Designing a minibinder for an EthD domain-containing protein

The target is an EthD domain-containing protein from Trichoderma, possibly one domain of a longer chain. Its site combines a helical surface with neighboring strands and loops. All structures here are computer models, and all binding effects are predicted from them rather than measured.

Target sequence: MSNGQILLKRNPIFNDKDKDFYASWENEHGQQALPWALATGVVYYAQSNDPNFSTDDWDGAIEYNVDPSASTVANSPSREAASAAYYKEQILVDERRLFIGDASSHSKHVPGRTVSGKKVVMIENGRATRPIDERWVKLWQEYLDRYTSTQ

Starting binder, 65 residues: MMSEEEIEKKKEKIIKIGGKIEDPNKVKKVLDSISDAFFLYIVEHYLGKRKNEDSLKRILKVLLN

Predicted complex (target, then binder):
């Protein structure tokens, strides 16, 4: 079975700012998401972030594969809460900056292999493919500490 | 890959569970606002099996707060 793909549409503030949009998506948002994604069981995450992306009205795509057995947050009440809070306060906020509107406005599920071309693979075999920026590792740990008794 | 119909069925299940702790319309609004990636994380980890309802309620409380 192939992974499905999710088409994405940029926030209009990035009209005529391709370099800024794609760099921010790959290097800011993509990095911000990595500690969270790894913890929640994402084993594959890729961005189709080519500026010459050819699907009409769409600026790129993601694909990811979740393996529930790879999660370190599932079935831990404190880690589940931390994960949801990190998503709400960090990832979702940045999605509102990068993409138009909410998910119903800026995304569309499509079958796997709908988008071809160059991909940036951020997670493969449950591992980050590049060093994770310490800023986001520390921030993720702060969320875990917030919801865990550490006395 | 889930079809649009399957997605709506999963949303209905989550709204029913979340409606036990909050206004179902607020739960729906949250589900419409979150990314597909986070929605699928919820579906893959918390729908279907046994004691997952308590975990889902906990997650929804954070999102609704």
């Amino acid at each position: 079975m192939s992974n499905g793909q999710i088409l994405l549409k940029r926030n209009p503030i990035f009209n005529d700012k391709d370099k800024d949009f794609y760099a921010s998506w790959e290097n800011e948002h993509g990095q911000q998401a990595l500690p969270w994604a790894l913890a929640t069981g994402v084993v594959y995450y890729a961005q189709s972030n080519d500026p010459n992306f050819s699907t009409d009205d769409w600026d790129g795509a993601i694909e990811y594969n979740v393996d529930p057995s790879a999660s370190t947050v599932a079935n831990s009440p404190s880690r589940e809460a931390a994960s949801a809070a990190y998503y709400k306060e960090q990832i979702l906020v940045d999605e509102r900056r990068l993409f138009i509107g909410d998910a119903s406005s800026h995304s569309k599920h499509v079958p796997g292999r709908t988008v071809s071309g160059k991909k940036v693979v951020m997670i493969e075999n449950g591992r980050a493919t590049r060093p994770i920026d310490e800023r986001w590792v520390k921030l993720w740990q702060e969320y875990l500490d917030r919801y865990t008794s550490t006395q | 890959m889930m079809s649009e119909e399957e997605i709506e069925k999963k949303k209905e299940k989550i709204i029913k569970i979340g409606g036990k702790i909050e206004d179902p319309n607020k739960v729906k609004k949250v589900l419409d606002s979150i990314s597909d990636a986070f929605f699928l994380y919820i579906v893959e980890h918390y729908l279907g099996k046994r004691k997952n309802e308590d975990s889902l309620k906990r997650i929804l409380k954070v999102l609704l707060n």

Each candidate edits the reference, meaning the best binder so far. Residues belong to the binder unless marked as the target's.

1. Q: After D32M, how well is this binder predicted to bind? A: About as well as before, so the reference stays. D32, in helix 2, only grazes target A103 and S104. Methionine brings a backbone-to-backbone hydrogen bond with target S104, but no evident benefit.

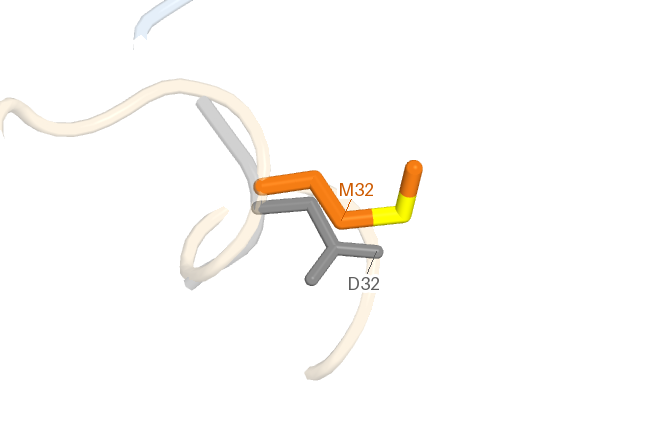
D32M, with no target residue near enough to draw; close-ups show the old side chain in gray, the new in orange and target residues in blue. These views use one predicted model apiece and draw its polar contacts as dashes; the text goes by what most predictions agree on, which may be fewer bonds.

2. Q: Is the F38R candidate a tighter or looser binder than the reference? A: Looser, by prediction, and it is dropped. F38, in helix 3, rests against target W36 and Y87, whereas the arginine version finds no reliable pose. A charged side chain probably suits this aromatic patch poorly.

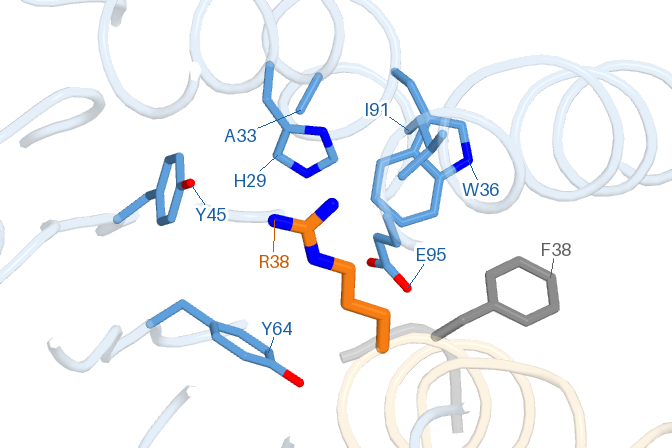
F38R with target W36, Y64, I91 and E95.

3. Q: Does D36K undermine what the reference does well? A: No, it improves predicted binding and becomes the reference. This helix 3 position gives up hydrogen bonds to target S107 and H109 but still lies against H109. Meanwhile, M1 reaches target P111 and Y41 reaches target V66. The added packing may outweigh the lost bonds.

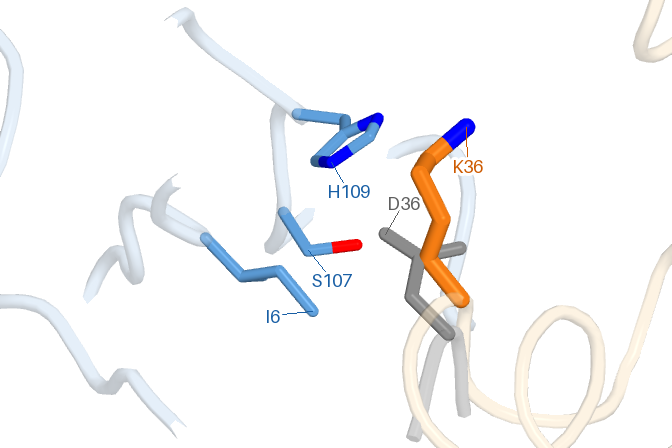
D36K with target I6, S107 and H109.

4. Q: How well is the binder expected to hold after M2Y/A37E/L63V? A: Probably far less well, so it is discarded. A37 sits against target Y64 and hydrogen-bonds to it through the backbone, while M2 and L63 hardly reach the target. No dependable pose remains. Glutamate may crowd alanine's spot, though the edits cannot be separated.

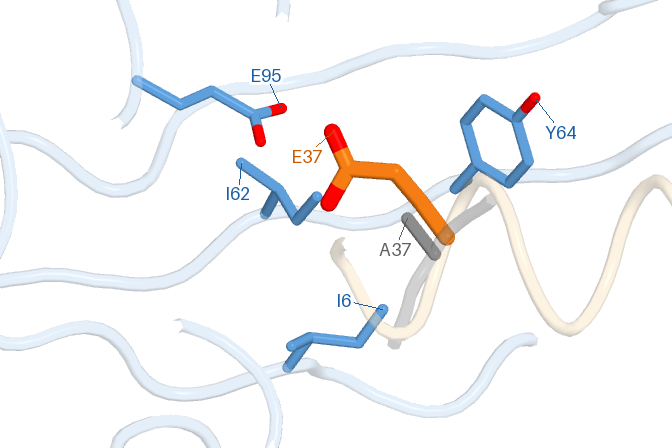
A37E with target I6, I62, Y64 and E95.

5. Q: Is M1Q/L40I/L63E expected to bind more tightly or more loosely? A: Much more loosely, and the reference stands. Beforehand, M1 lies along target H109, V110 and P111, L40 touches target H109, and L63 skims the target helix around Y87. The candidate has no convincing pose, and no single edit can be blamed.

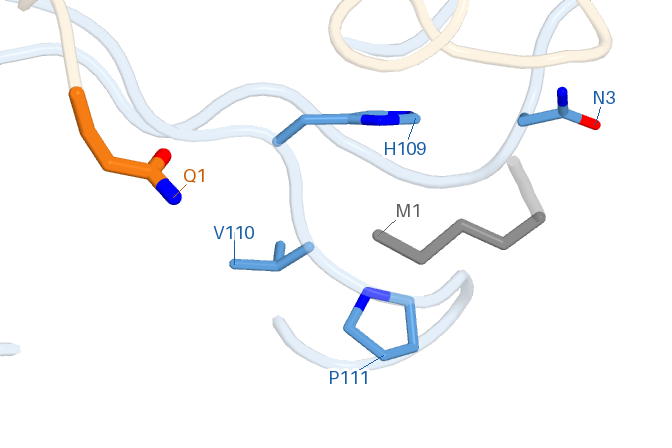
M1Q, overlaid on the earlier design's pose, with target H109, V110 and P111.

6. Q: Does M2H erode the reference's predicted hold? A: No, it keeps pace without replacing it. Near the binder's N-terminus, a glancing contact with target H109 becomes a backbone hydrogen bond. However, M1 leaves target H109 and H45 loses its bond to the backbone of target T40, so the changes may cancel.

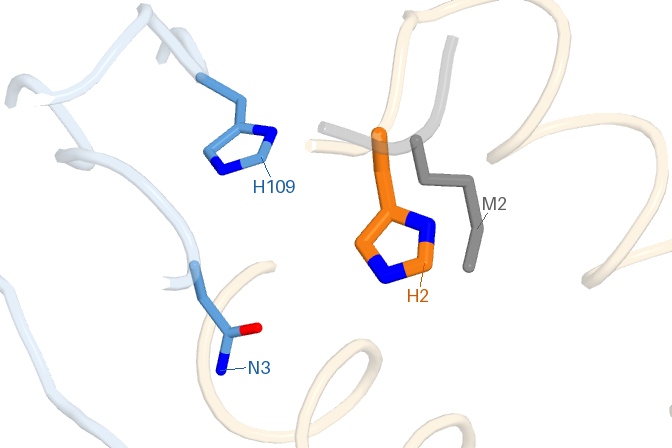
M2H with target N3 and H109.

7. Q: What binding is predicted after I34K? A: Far weaker binding is expected, so isoleucine stays. I34, in the loop before helix 3, leans on target Y87. With lysine, no trustworthy pose emerges, suggesting that this loop depends on isoleucine's hydrophobic bulk.

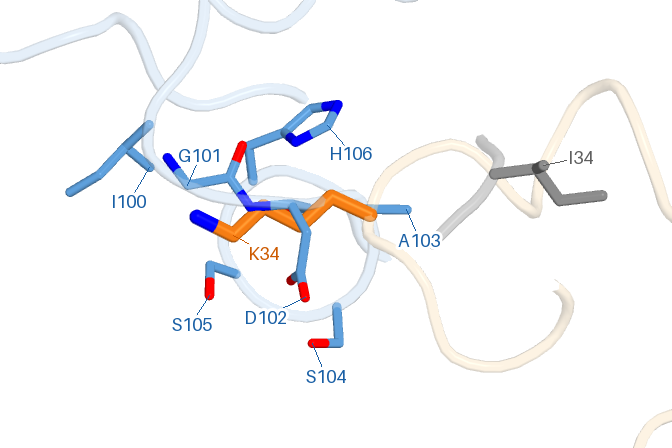
I34K, overlaid on the earlier design's pose, with target residues I100 through H106.

8. Q: Is S35R modelled as tighter or looser than the reference? A: Looser, and it is set aside. S35, in the same loop, hydrogen-bonds to target Y87 through both backbone and side chain. Arginine keeps the backbone bond, touches target F99 and forms a salt bridge with target E95. These apparently cannot replace serine's compact fit and hydroxyl bond.

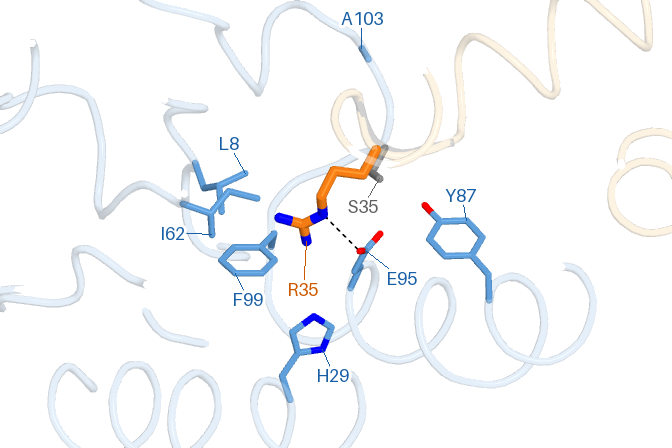
S35R with target Y87, E95 and F99.

9. Q: Does I59L undercut the reference? A: Yes, predicted binding falls, and I59 remains. In helix 4, isoleucine only brushes target E80 and A84. Leucine settles against target A84, and K36 gains contact with target S107. These contacts do not explain the decline.

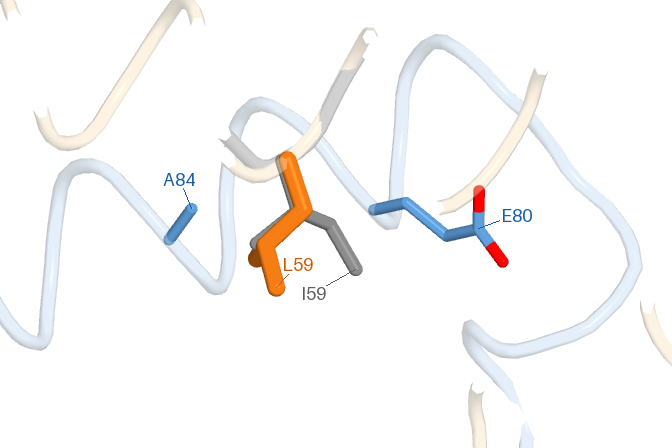
I59L with target E80 and A84.

10. Q: After M1A, how well is the binder predicted to bind? A: Far better, making this the new reference. Alanine keeps methionine's contacts with target H109, V110 and P111. K36 now meets target S107, and Y41 takes over from H45 in bonding to the backbone of target T40. A smaller first residue may let the binder seat more comfortably.

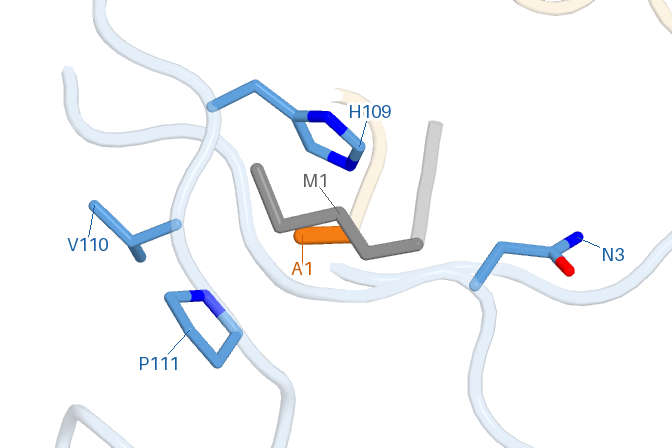
M1A with target H109, V110 and P111.

11. Q: Does M2Q tighten or loosen predicted binding? A: It loosens it and is not kept. Glutamine preserves the backbone bond that M2 now makes to target H109. E4 and I7 reach target H109, and K36 reaches target I6. But A1 slips off target H109 and V110, and Y41 loses its bond to target T40, apparently a poor exchange.

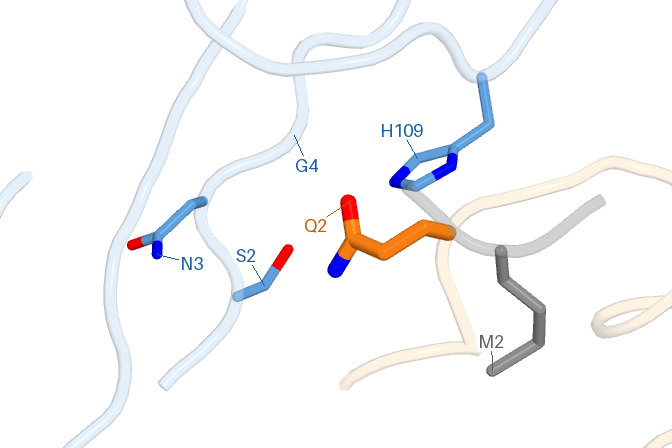
M2Q with target S2, N3, G4 and H109.

12. Q: Does Y41E compromise the reference's modelled grip? A: Yes, severely, so tyrosine stays. Y41, in helix 3, covers target T40 and V66, with hydrogen bonds to target Y64 and the T40 backbone. Glutamate leaves no credible pose, probably because a shorter, charged side chain cannot stand in for the ring.

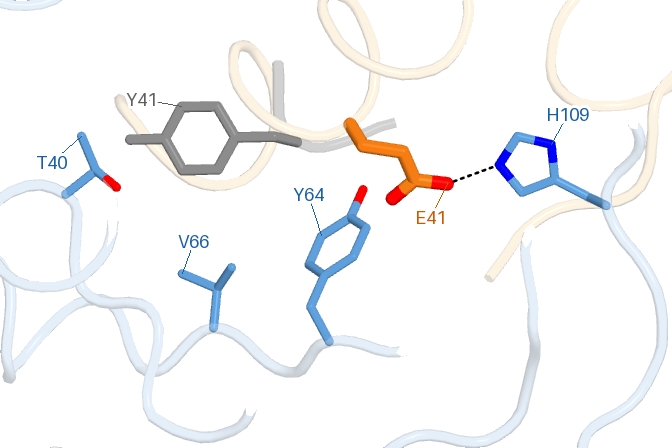
Y41E with target T40, Y64, V66 and H109.

13. Q: How well is I34V/S35E/L63Y expected to bind? A: Far less well, and the reference holds. I34 and S35 both engage target Y87, which L63 merely grazes. No reliable pose survives. This fits the loop's earlier sensitivity, although L63Y could also contribute.

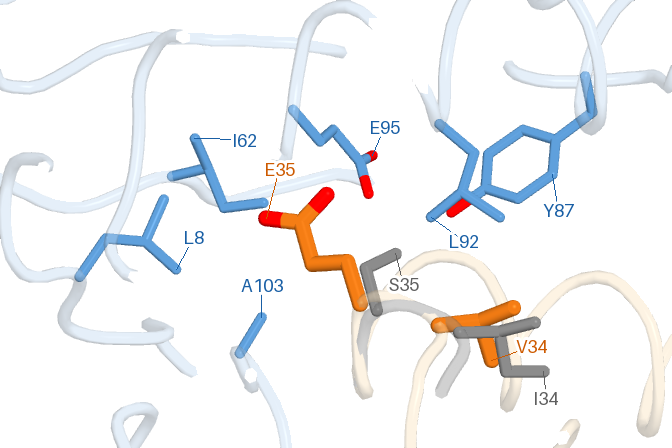
S35E and I34V with target Y87, L92 and E95.

14. Q: Is the L40I candidate tighter or looser? A: Tighter, in the prediction, and it becomes the reference. In helix 3, leucine touches target I6 and H109, while isoleucine touches only H109. The contacts leave the gain unexplained. The same edit appeared in candidate 5, so its companions or the earlier background probably account for that setback.

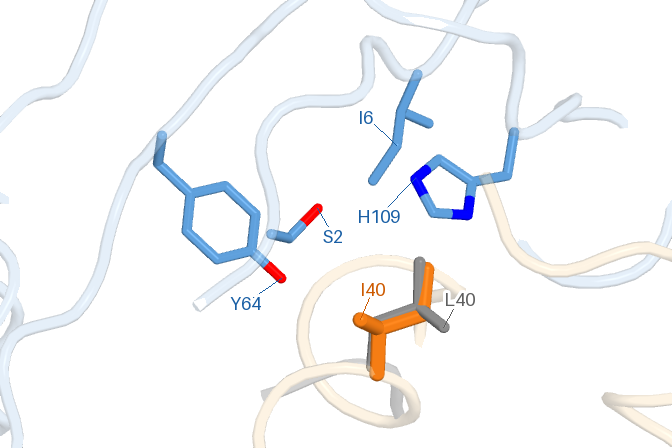
L40I with target I6, Y64 and H109.

15. Q: Does S33N weaken what the reference achieves? A: No, predicted affinity is about level, and S33 stays. Either residue in this helix 2 position bonds to target R96 through its backbone, so the side chain may matter little.

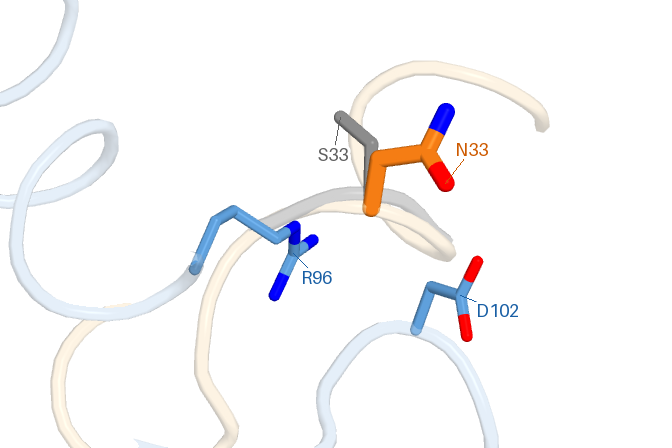
S33N with target R96 and D102.

16. Q: How does the binder fare after A37M? A: It is predicted to bind less well, so the edit is dropped. Methionine keeps alanine's contacts with target Y64 and adds target I62. Yet A1 loses target H109 and V110, and Y41 loses its bond to target T40. The extra bulk may shift helix 3.

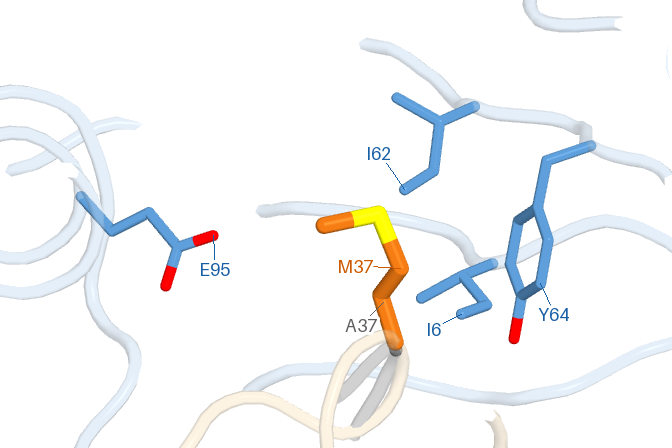
A37M with target I6, I62, Y64 and E95.

17. Q: Is A1E/K36Q/I40F computed to be tighter or looser? A: Far looser, leaving the reference unchanged. E1 retains only target P111. Q36 trades lysine's bonds to the backbone of target S104 and S107 for one to that of H109, and both Q36 and F40 touch target I6. M2 loses its bond to target H109. Y41 loses target V66 and cedes its target T40 bond to H45. The damage cannot be assigned to one edit.

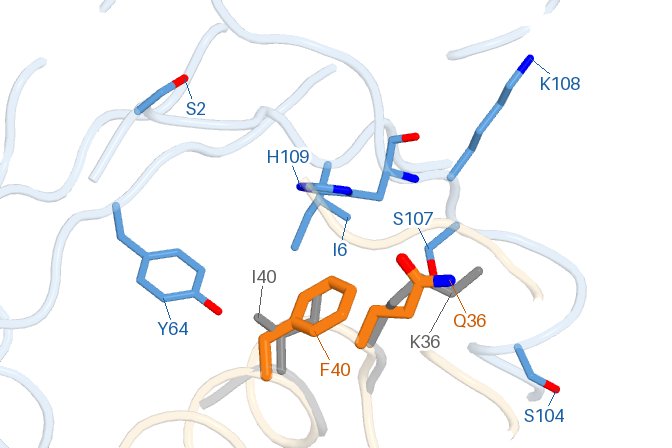
K36Q and I40F with target I6, S104, S107 and H109.

18. Q: Does A37S/F38Y/E44N undermine the reference? A: No, it builds on its predicted binding and is carried forward. S37 keeps the backbone bond to target Y64 but not alanine's packing. Y38, like phenylalanine, rests on target W36 and Y87. E44 by now only skims the target's N-terminus, and N44 makes no lasting contact. Y41 loses its bond to target T40. The contacts do not explain the gain, and no edit can be credited alone.

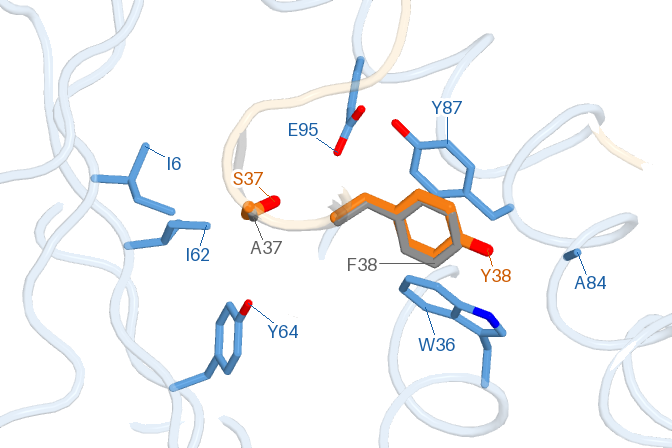
A37S and F38Y with target W36, I62, Y64 and Y87.

The best design is candidate 18, carrying M1A/D36K/A37S/F38Y/L40I/E44N. It is predicted to bind far better than the start, with a confidently modelled interface.

Final sequence: AMSEEEIEKKKEKIIKIGGKIEDPNKVKKVLDSISKSYFIYIVNHYLGKRKNEDSLKRILKVLLN

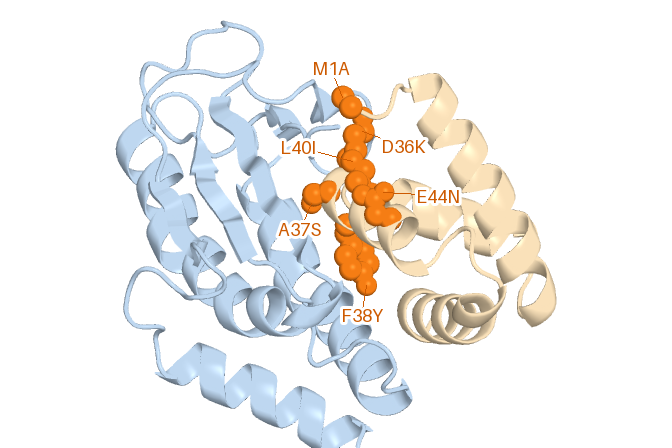
The final complex, with the target pale blue, the binder pale orange and side chains changed from the start as orange spheres.

What does this target want from a binder? The predictions favor an aromatic residue at 38 against target W36 and Y87, tyrosine at 41 over target T40 and V66, and I34 and S35 beside target Y87. They favor a small residue at 37 by target Y64. Along the target strand around H109, they prefer alanine at 1, lysine at 36 and isoleucine at 40.

Other modelled contacts persist but go untested: H45 meets target V66 and P68, while Y46, S55 and R58 bond to target E80. V62 covers target A81, A84 and A85, and N65 bonds to target K88.

The predictions argue against charged replacements at 34, 38 and 41, long side chains at 35 and 37, glutamine at 2 and leucine at 59. An added contact, even a salt bridge, need not improve predicted binding.